Nanobody variants against a DUF493 domain-containing protein

The target was a DUF493 domain-containing protein from a Bacteroidota bacterium: MEKPGGNGEEKTCNLFNRQSVNYPVKFDLKAIIETSIKEEESIKNIEKILKKLKVPYENFRMKHSSGGKYISYTVSVDIDSKKQLEDVYTELKKIPGLKFAL

The starting nanobody, numbered sequentially rather than by an antibody scheme, was: QVQLVESGGGLVQAGGSLRLSCAASGFTISGKATGWYRQAPGKEREFVAAIIGDEDYTYYADSVKGRFTISRDNAKNTVYLQMNSLKPEDTAVYYCAVSRGDYFLSYSDDLYWGQGTQVTVSS

Predicted complex (target, then binder):
């Protein structure tokens, strides 16, 4: 019996999207969070992660979606290693209302 | 059981177009984050495009902005990637992905993946 859909390429493929980058690197971190979570709370949660992990950041900004259900938070970050980057994403997925991070 | 089946790949000349489809079964894509990734030979898988939430909020990698359009048809439980102005650099296996949880992350291991569909762009 043939099983379509399985590719066998589990977790390692998901972790390599930015592996071609030479560290240290500066890029824009983007997080999309539901508007049910107050802006000040979401900003505080993101900044807490970056400070805990010793990630320099600047130019924090946000934009409401056209339908008003989400807020897109963008912040410029300086990342020193692949491990640090992975740790940031591990903490981001704990943020209440998070729907997307890139 | 969640299954994602990609189709629509093939060989096309540079400047041409292809439309990829990702048919989902075992769950409903309406309101969820789904997206496309690609992996070229000898390279790591990279993000291409995502469509998120009830508003169909879309986000694209810089390398494909203006050329690719992600969309979905909730009645058919299917996500599409319209690829225009194709370049040899777009040659890759294209994978559809959907979040197992309530979020969709580039570095997340919480994604369901399809088997992929090959896109080859010749000069």
């Amino acid at each position: 019996m043939e099983k379509p859909g399985g590719n066998g390429e589990e977790k390692t493929c998901n972790l390599f999207n930015r592996q071609s980058v030479n560290y240290p690197v500066k890029f824009d971190l983007k997080a999309i969070i539901e508007t049910s979570i107050k802006e000040e709370e979401s900003i505080k949660n993101i900044e807490k992660i970056l400070k805990k992990l010793k990630v320099p950041y600047e130019n924090f900004r946000m934009k409401h979606s056209s339908g008003g259900k989400y807020i897109s938070y963008t912040v410029s970050v300086d990342i020193d290693s692949k491990k640090q980057l992975e740790d940031v994403y591990t903490e981001l997925k704990k943020i209440p209302g998070l729907k997307f991070a890139l | 059981q969640v299954q994602l089946v990609e189709s629509g790949g093939g060989l096309v000349q540079a400047g041409g177009s292809l439309r990829l489809s990702c048919a989902a079964s075992g769950f409903t894509i309406s309101g969820k984050a789904t997206g496309w990734y690609r992996q070229a030979p000898g390279k790591e898988r990279e993000f291409v495009a995502a469509i998120i939430g009830d508003e169909d909020y879309t986000y694209y990698a810089d390398s494909v902005k203006g050329r690719f359009t992600i969309s979905r048809d909730n009645a058919k439980n299917t996500v599409y990637l319209q690829m225009n102005s194709l370049k040899p650099e777009d040659t890759a296996v294209y994978y559809c992905a959907v979040s197992r949880g309530d979020y969709f992350l580039s570095y997340s291991d919480d994604l369901y993946w399809g088997q992929g569909t090959q896109v080859t762009v010749s000069s």

All structures and effects on binding described here came from computation, not from experiment.

The first variant carried G53Y in CDR2, where the glycine had only grazed the target's Tyr70. Were this mutation adopted, the prediction ran, the target would be held more weakly. The tyrosine found no lasting partner, the binder moved, and its framework residue Phe47 left the target's Phe100. There may have been little room for a ring here. The starting design remained the parent.

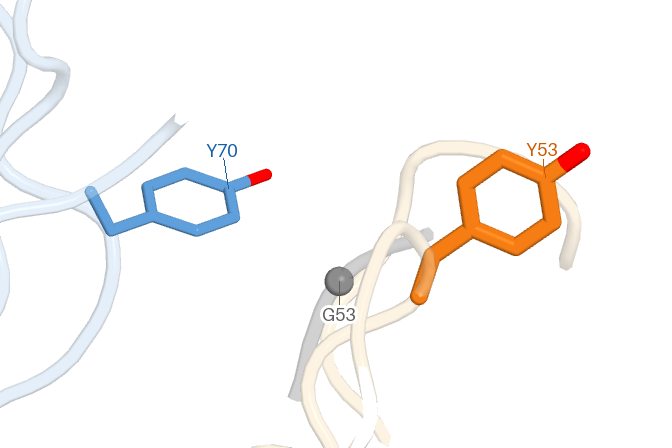
G53Y beside target Tyr70, with the old side chain in gray, the new one in orange and the target's residues in blue. Dashes in these pictures mark polar contacts in a single prediction; the description keeps to bonds found in a majority of the models.

A50G removed the CDR2 methyl group that rested against the target's Phe100. After this mutation, the binder was predicted to hold on more loosely than the parent. Glycine made no stable contact, and in the shifted complex the binder lost Asp54's salt bridge to target Lys69 and Glu55's hydrogen bond to target Ser65. The methyl probably helped seat CDR2.

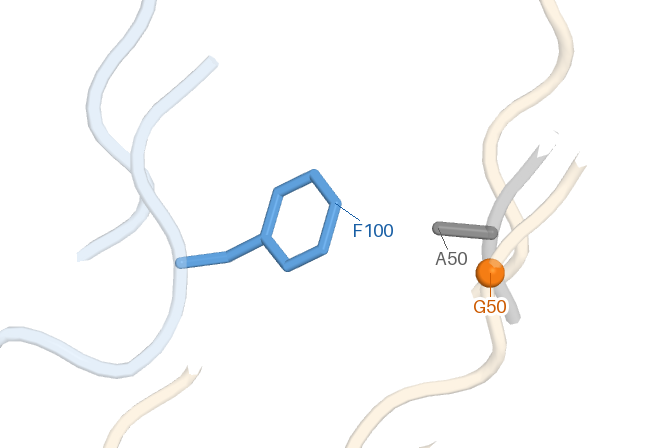
A50G and target Phe100.

F104R replaced a CDR3 phenylalanine that lay against target Phe100 and formed backbone-to-backbone hydrogen bonds with target Lys99 and Ala101. With it, the binder was expected to bind less avidly. The complex could not be modelled reliably, so the arginine's contacts were unknown. A flexible, charged side chain was presumably a poor substitute for a ring beside the target's phenylalanine.

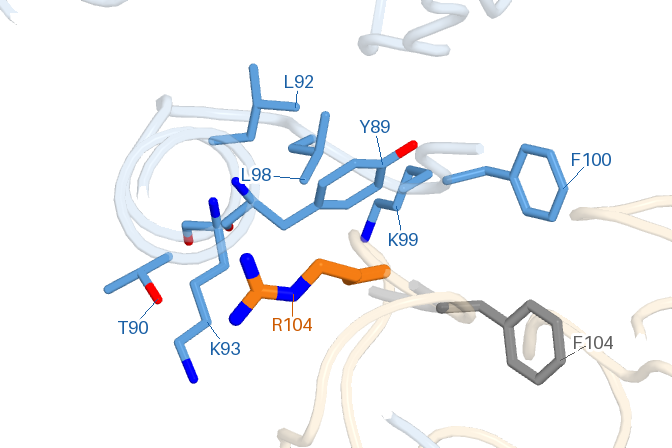
F104R laid onto the parent's pose, with target residues including Tyr89, Lys93, Lys99 and Phe100.

S106G+Y107F+D110T changed three CDR3 residues. Ser106 had made backbone hydrogen bonds to target Asn17 and Ala101, Tyr107 had touched target Leu15, Arg18, Leu85 and Tyr89, and Asp110 had just reached target Lys93. The computed effect on binding was detrimental. Gly106 kept only the Ala101 bond, Phe107 kept only Leu85 and Tyr89, and Thr110 had no regular partner. The binder moved, gaining a salt bridge from Asp62 to target Lys63 but losing CDR2's polar links to target Ser65 and Lys69. No single mutation could be blamed.

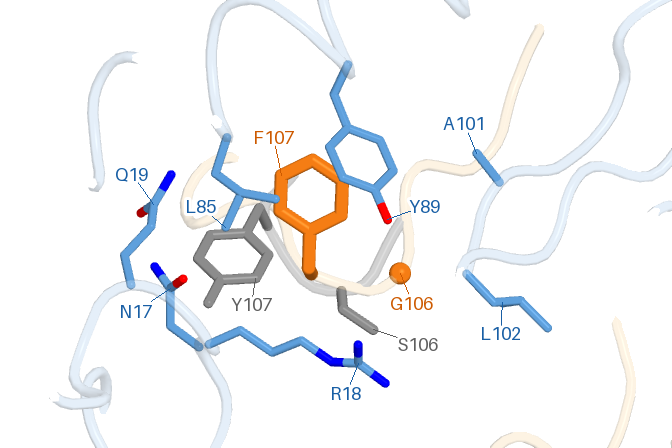
Y107F and S106G, with target residues including Asn17, Arg18, Leu85, Tyr89 and Ala101.

I52A+Y103W+S106V altered Ile52, which met target Phe100, Tyr103, which lay along target Lys93, Leu98 and Lys99, and Ser106, bonded to target Asn17 and Ala101. Adopting the set was predicted to leave the target more weakly held. Ala52 still reached Phe100, Trp103 retained only Lys99, and Val106 kept the Ala101 bond while trading Asn17 for target Phe16 and Leu102. As the binder shifted, its Phe47, Asp54 and Glu55 each lost an interaction, which may have outweighed the valine's new contacts.

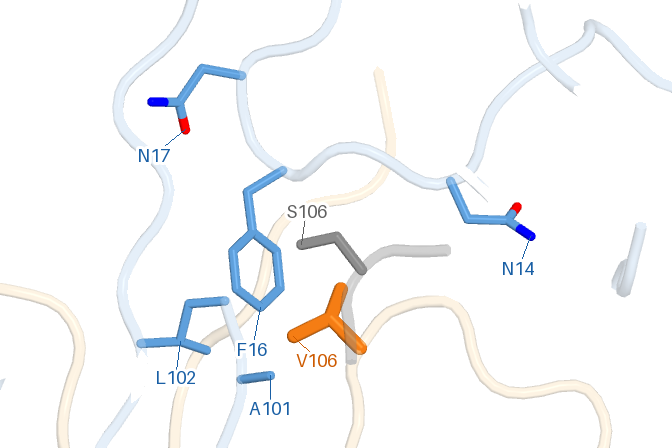
S106V among target Asn14, Phe16, Asn17, Ala101 and Leu102.

D102Y put a ring in place of a CDR3 aspartate that only brushed target Lys99. Afterward, the modelled hold on the target was looser than the parent's. The tyrosine engaged Lys99 no more closely, and the binder's Glu55 lost its bond to target Ser65 as the complex rearranged. A negative charge near the lysine may have been useful even without close contact.

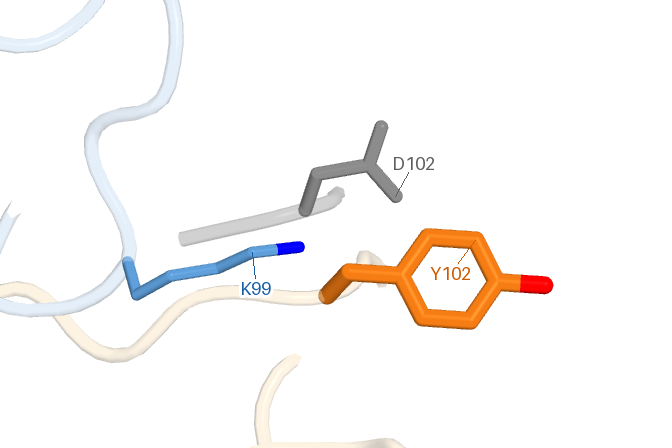
D102Y and target Lys99.

F104Q exchanged the ring that met target Phe100, at the position paired with the backbone of target Lys99 and Ala101, for a neutral amide. With this mutation, less avid binding was predicted. The binder moved, leaving Gln104 in only faint contact with all three residues. The ring may have helped hold this stretch of CDR3 against the target's strand.

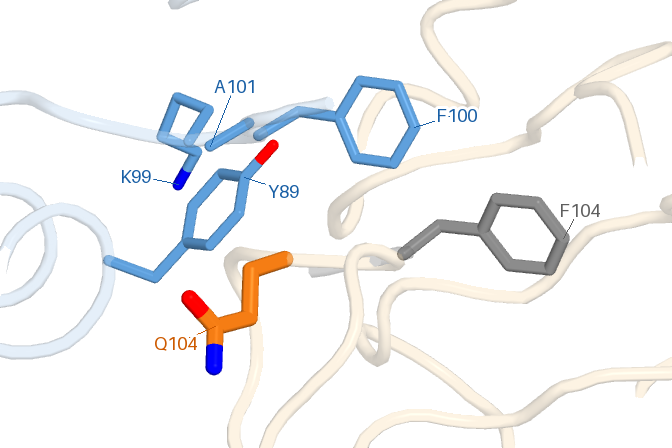
F104Q with target Tyr89, Lys99, Phe100 and Ala101.

D102I swapped the aspartate near target Lys99 for a branched hydrophobic residue. The predicted effect on binding was unfavorable. Isoleucine made no persistent contact, and in the new position the binder's Glu55 lost interactions with target Ser65, Gly67 and Lys69. Like tyrosine, isoleucine removed the charge and offered no contact in return, which could account for both results.

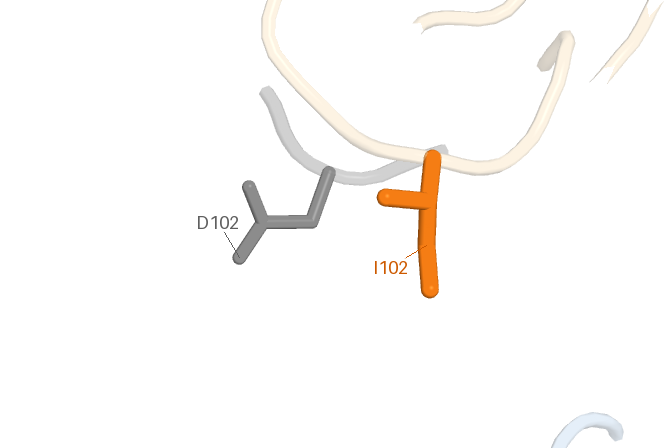
D102I, with the parent laid onto the variant's pose and no target residue near enough to draw.

Y103K+L105T+S106P reworked CDR3 on both sides of Phe104. Tyr103 had touched target Lys93, Leu98 and Lys99, Leu105 had touched target Lys93 and Ala101, and Ser106 had bonded to target Asn17 and Ala101. Were these mutations adopted, the calculation indicated, the target would be held more tightly. Lys103 lay against Lys93 and Leu98 and hydrogen-bonded to the Lys93 backbone, while Thr105 kept the leucine's partners. Pro106, which has no backbone NH to donate, replaced the serine's bonds with packing against target Tyr89, Ala101 and Leu102. The repositioned binder gained a bond from Ser108 to target Lys93 and a contact from Glu44 to target Val21, though it lost Asp54's salt bridge. A stiffer loop and the new bonds around Lys93 were plausible reasons, but the mutations' shares could not be separated. This variant became the parent.

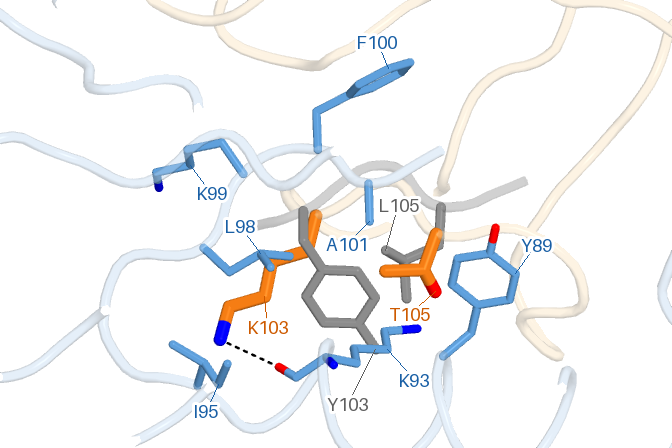
Y103K and L105T, with target residues including Lys93, Ile95, Leu98 and Ala101.

I52L moved the branch point of a CDR2 side chain that now touched target Ile32, Lys99 and Phe100. After the change, the binder was computed to hold on more loosely than its new parent. Leucine kept Phe100 but exchanged the other two for target Tyr70, suggesting that shape mattered here as well as hydrophobicity.

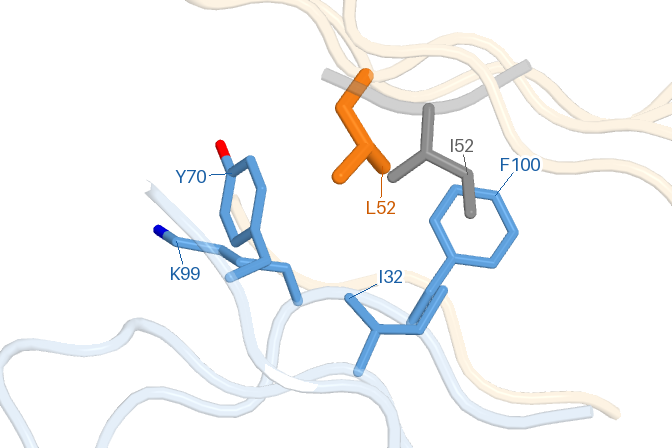
I52L with target Ile32, Tyr70, Lys99 and Phe100.

F104A cut the ring beside target Phe100 back to a methyl group. With it, the binder was expected to bind less avidly. Alanine still touched Phe100 and kept the backbone bonds to target Lys99 and Ala101. The complex shifted, however, and among several exchanged contacts the binder's Ser108 lost its bond to target Lys93. Backbone pairing apparently could not make up for the surface that a ring buries.

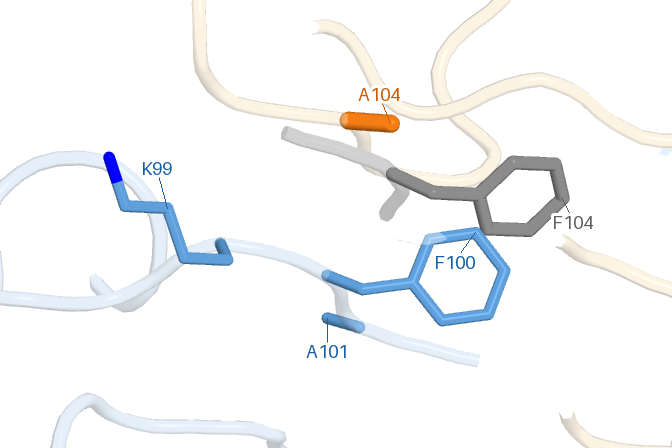
F104A beside target Lys99, Phe100 and Ala101.

Y59I replaced a CDR2 tyrosine that hydrogen-bonded to target Lys30 and leaned on that lysine and target Leu102. The modelled effect on binding was favorable. Ile59 instead met target Ile32 and Phe100, while the binder moved and gave up contacts from Arg45 to target Phe16 and from Thr105 to target Ala101. Closer packing into this hydrophobic patch seemed to be worth more than the hydrogen bond. Y59I was carried forward in the parent.

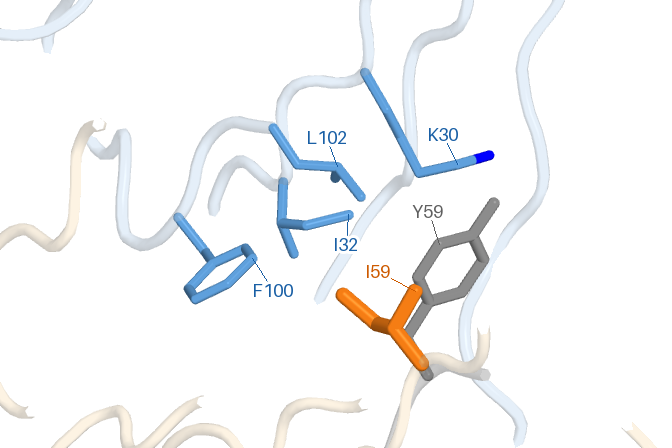
Y59I with target Lys30, Ile32, Phe100 and Leu102.

E55N+F104Q+P106Y involved two loops. Glu55 had hydrogen-bonded to target Ser65 and the backbone of target Gly67 and Lys69, Phe104 had paired with the target's strand at Phe100, and Pro106 had rested on target Tyr89 and Ala101. Adopting these mutations was predicted to leave the target far more weakly held. Asn55 merely skimmed target Lys69 and Tyr70. Gln104 preserved the pairing this time, and Tyr106 bonded to Ala101 and touched target Phe16, Phe100 and Leu102. The binder shifted, and its Lys103 lost a bond to the backbone of target Ile95. Losing the glutamate's network was a likely contributor, although E55N was not tested alone.

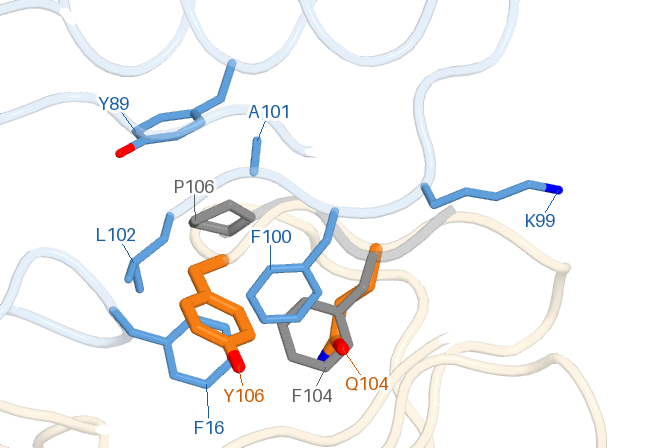
P106Y and F104Q, with target Phe16, Tyr89 and Lys99 through Leu102.

I52L+F104A+P106S combined two earlier mutations, at residues touching target Phe100, with a return to serine where proline met target Tyr89 and Ala101. Afterward, the predicted hold was far looser than the parent's. Leu52 and Ala104 kept their predecessors' partners, and Ser106 regained the Ala101 backbone bond but left Tyr89 for target Leu102. In the shifted binder, Ile59 lost target Phe100 and Ser108 lost its bond to target Lys93, despite some gains nearby. I52L and F104A had each been unfavorable alone, so their costs may have added up.

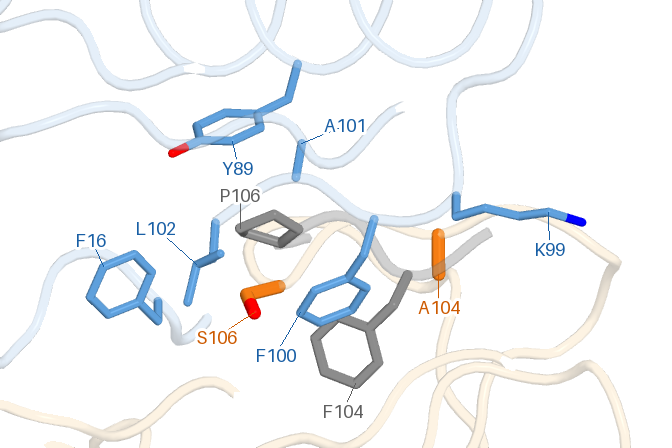
P106S and F104A, with target Phe16, Tyr89 and Lys99 through Leu102.

T105D introduced an acid where the CDR3 threonine lay against target Lys93. With this mutation, the binder was expected to bind much less avidly. Rather than pairing with the lysine, Asp105 sat against target Tyr89. The binder moved, losing both Ser108's hydrogen bond and Asp110's salt bridge to Lys93, along with Lys103's contact with target Leu98. A partly buried carboxylate probably disturbed a site that had accommodated uncharged leucine and threonine.

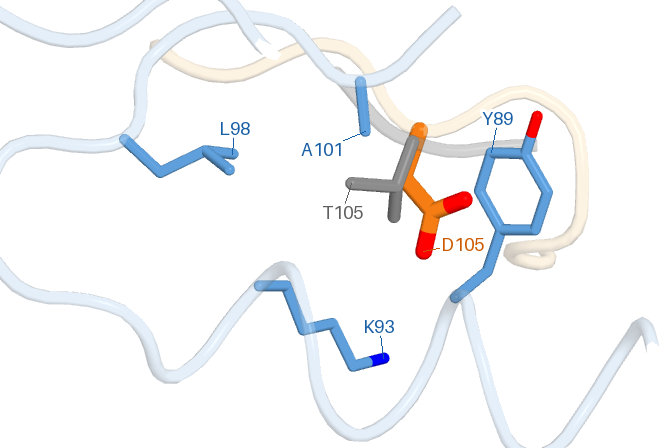
T105D with target Tyr89, Lys93, Leu98 and Ala101.

P106E replaced the proline resting on target Tyr89 and Ala101 with a flexible acid. The computed effect on binding was detrimental. Glu106 touched target Tyr89 and Leu102, and the binder stayed in place, although its Glu55 lost packing against target Lys69 and its Tyr57 left target Tyr70. The loop may have lost useful rigidity, and a charge was probably ill suited to these largely nonpolar neighbors.

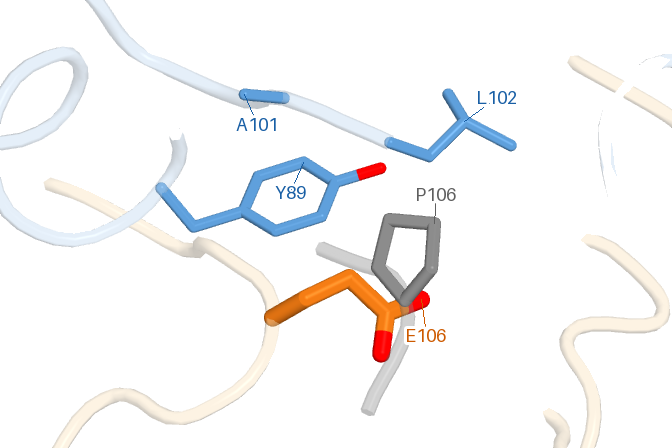
P106E with target Tyr89, Ala101 and Leu102.

I29V shortened a CDR1 residue that had no sustained contact with the target. Were it adopted, the prediction ran, the target would be held more tightly. Valine made no such contact either, but the binder shifted and its Ile59 reached target Lys30. The contacts did not explain how this came about, and the effect was presumably indirect. The mutation was kept.

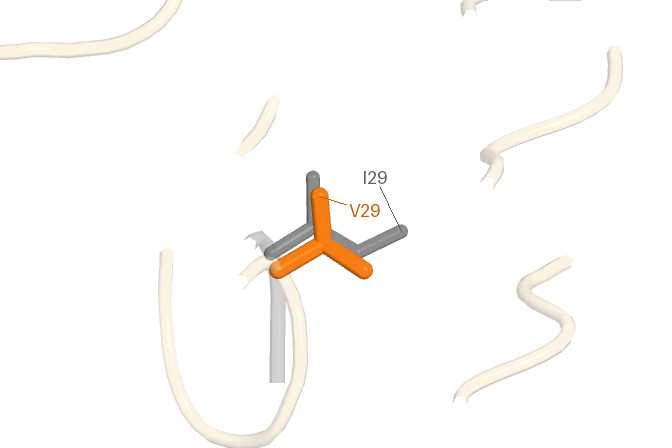
I29V, with no target residue near enough to draw.

The best design overall was I29V+Y59I+Y103K+L105T+S106P, which had a confidently modelled interface and was predicted to bind far better than the starting nanobody. Its sequence was: QVQLVESGGGLVQAGGSLRLSCAASGFTVSGKATGWYRQAPGKEREFVAAIIGDEDYTIYADSVKGRFTISRDNAKNTVYLQMNSLKPEDTAVYYCAVSRGDKFTPYSDDLYWGQGTQVTVSS

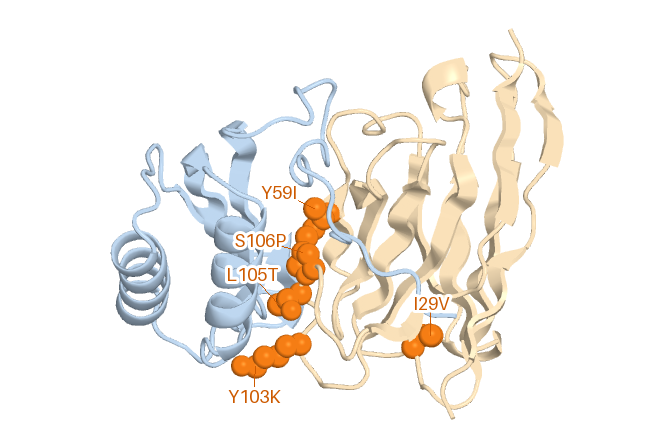
The final complex, with the target in pale blue, the binder in pale orange and side chains that differ from the start as orange spheres.

The predictions favored a binder that surrounded the target's Phe100 and nearby Ile32 and Leu102 with well-fitted hydrophobic side chains. On the binder, Ala33, Phe47, Ala50, Ile52, Ile59 and Phe104 did this, with isoleucine preferred to leucine at 52 and to tyrosine at 59. Position 104 also paired with the backbone of target Lys99 and Ala101, and fared better with its aromatic ring than with arginine, glutamine or alanine.

Along the target's helix, the favored CDR3 combined Lys103, an uncharged Thr105 and Pro106. Its Tyr107 covered target Leu85, Glu86 and Tyr89, while Ser108 and Asp110 gave target Lys93 polar partners. Other binder acids served at the edges: Asp54 paired with target Lys69, Asp102 with target Lys99, and Glu55 hydrogen-bonded to the target's loop at Ser65 and Gly67. Away from the interface, valine was preferred at binder position 29. The predictions argued against a bulky ring at binder position 53, glycine at 50, hydrophobic replacements for Asp102, and an acid at 105 or 106.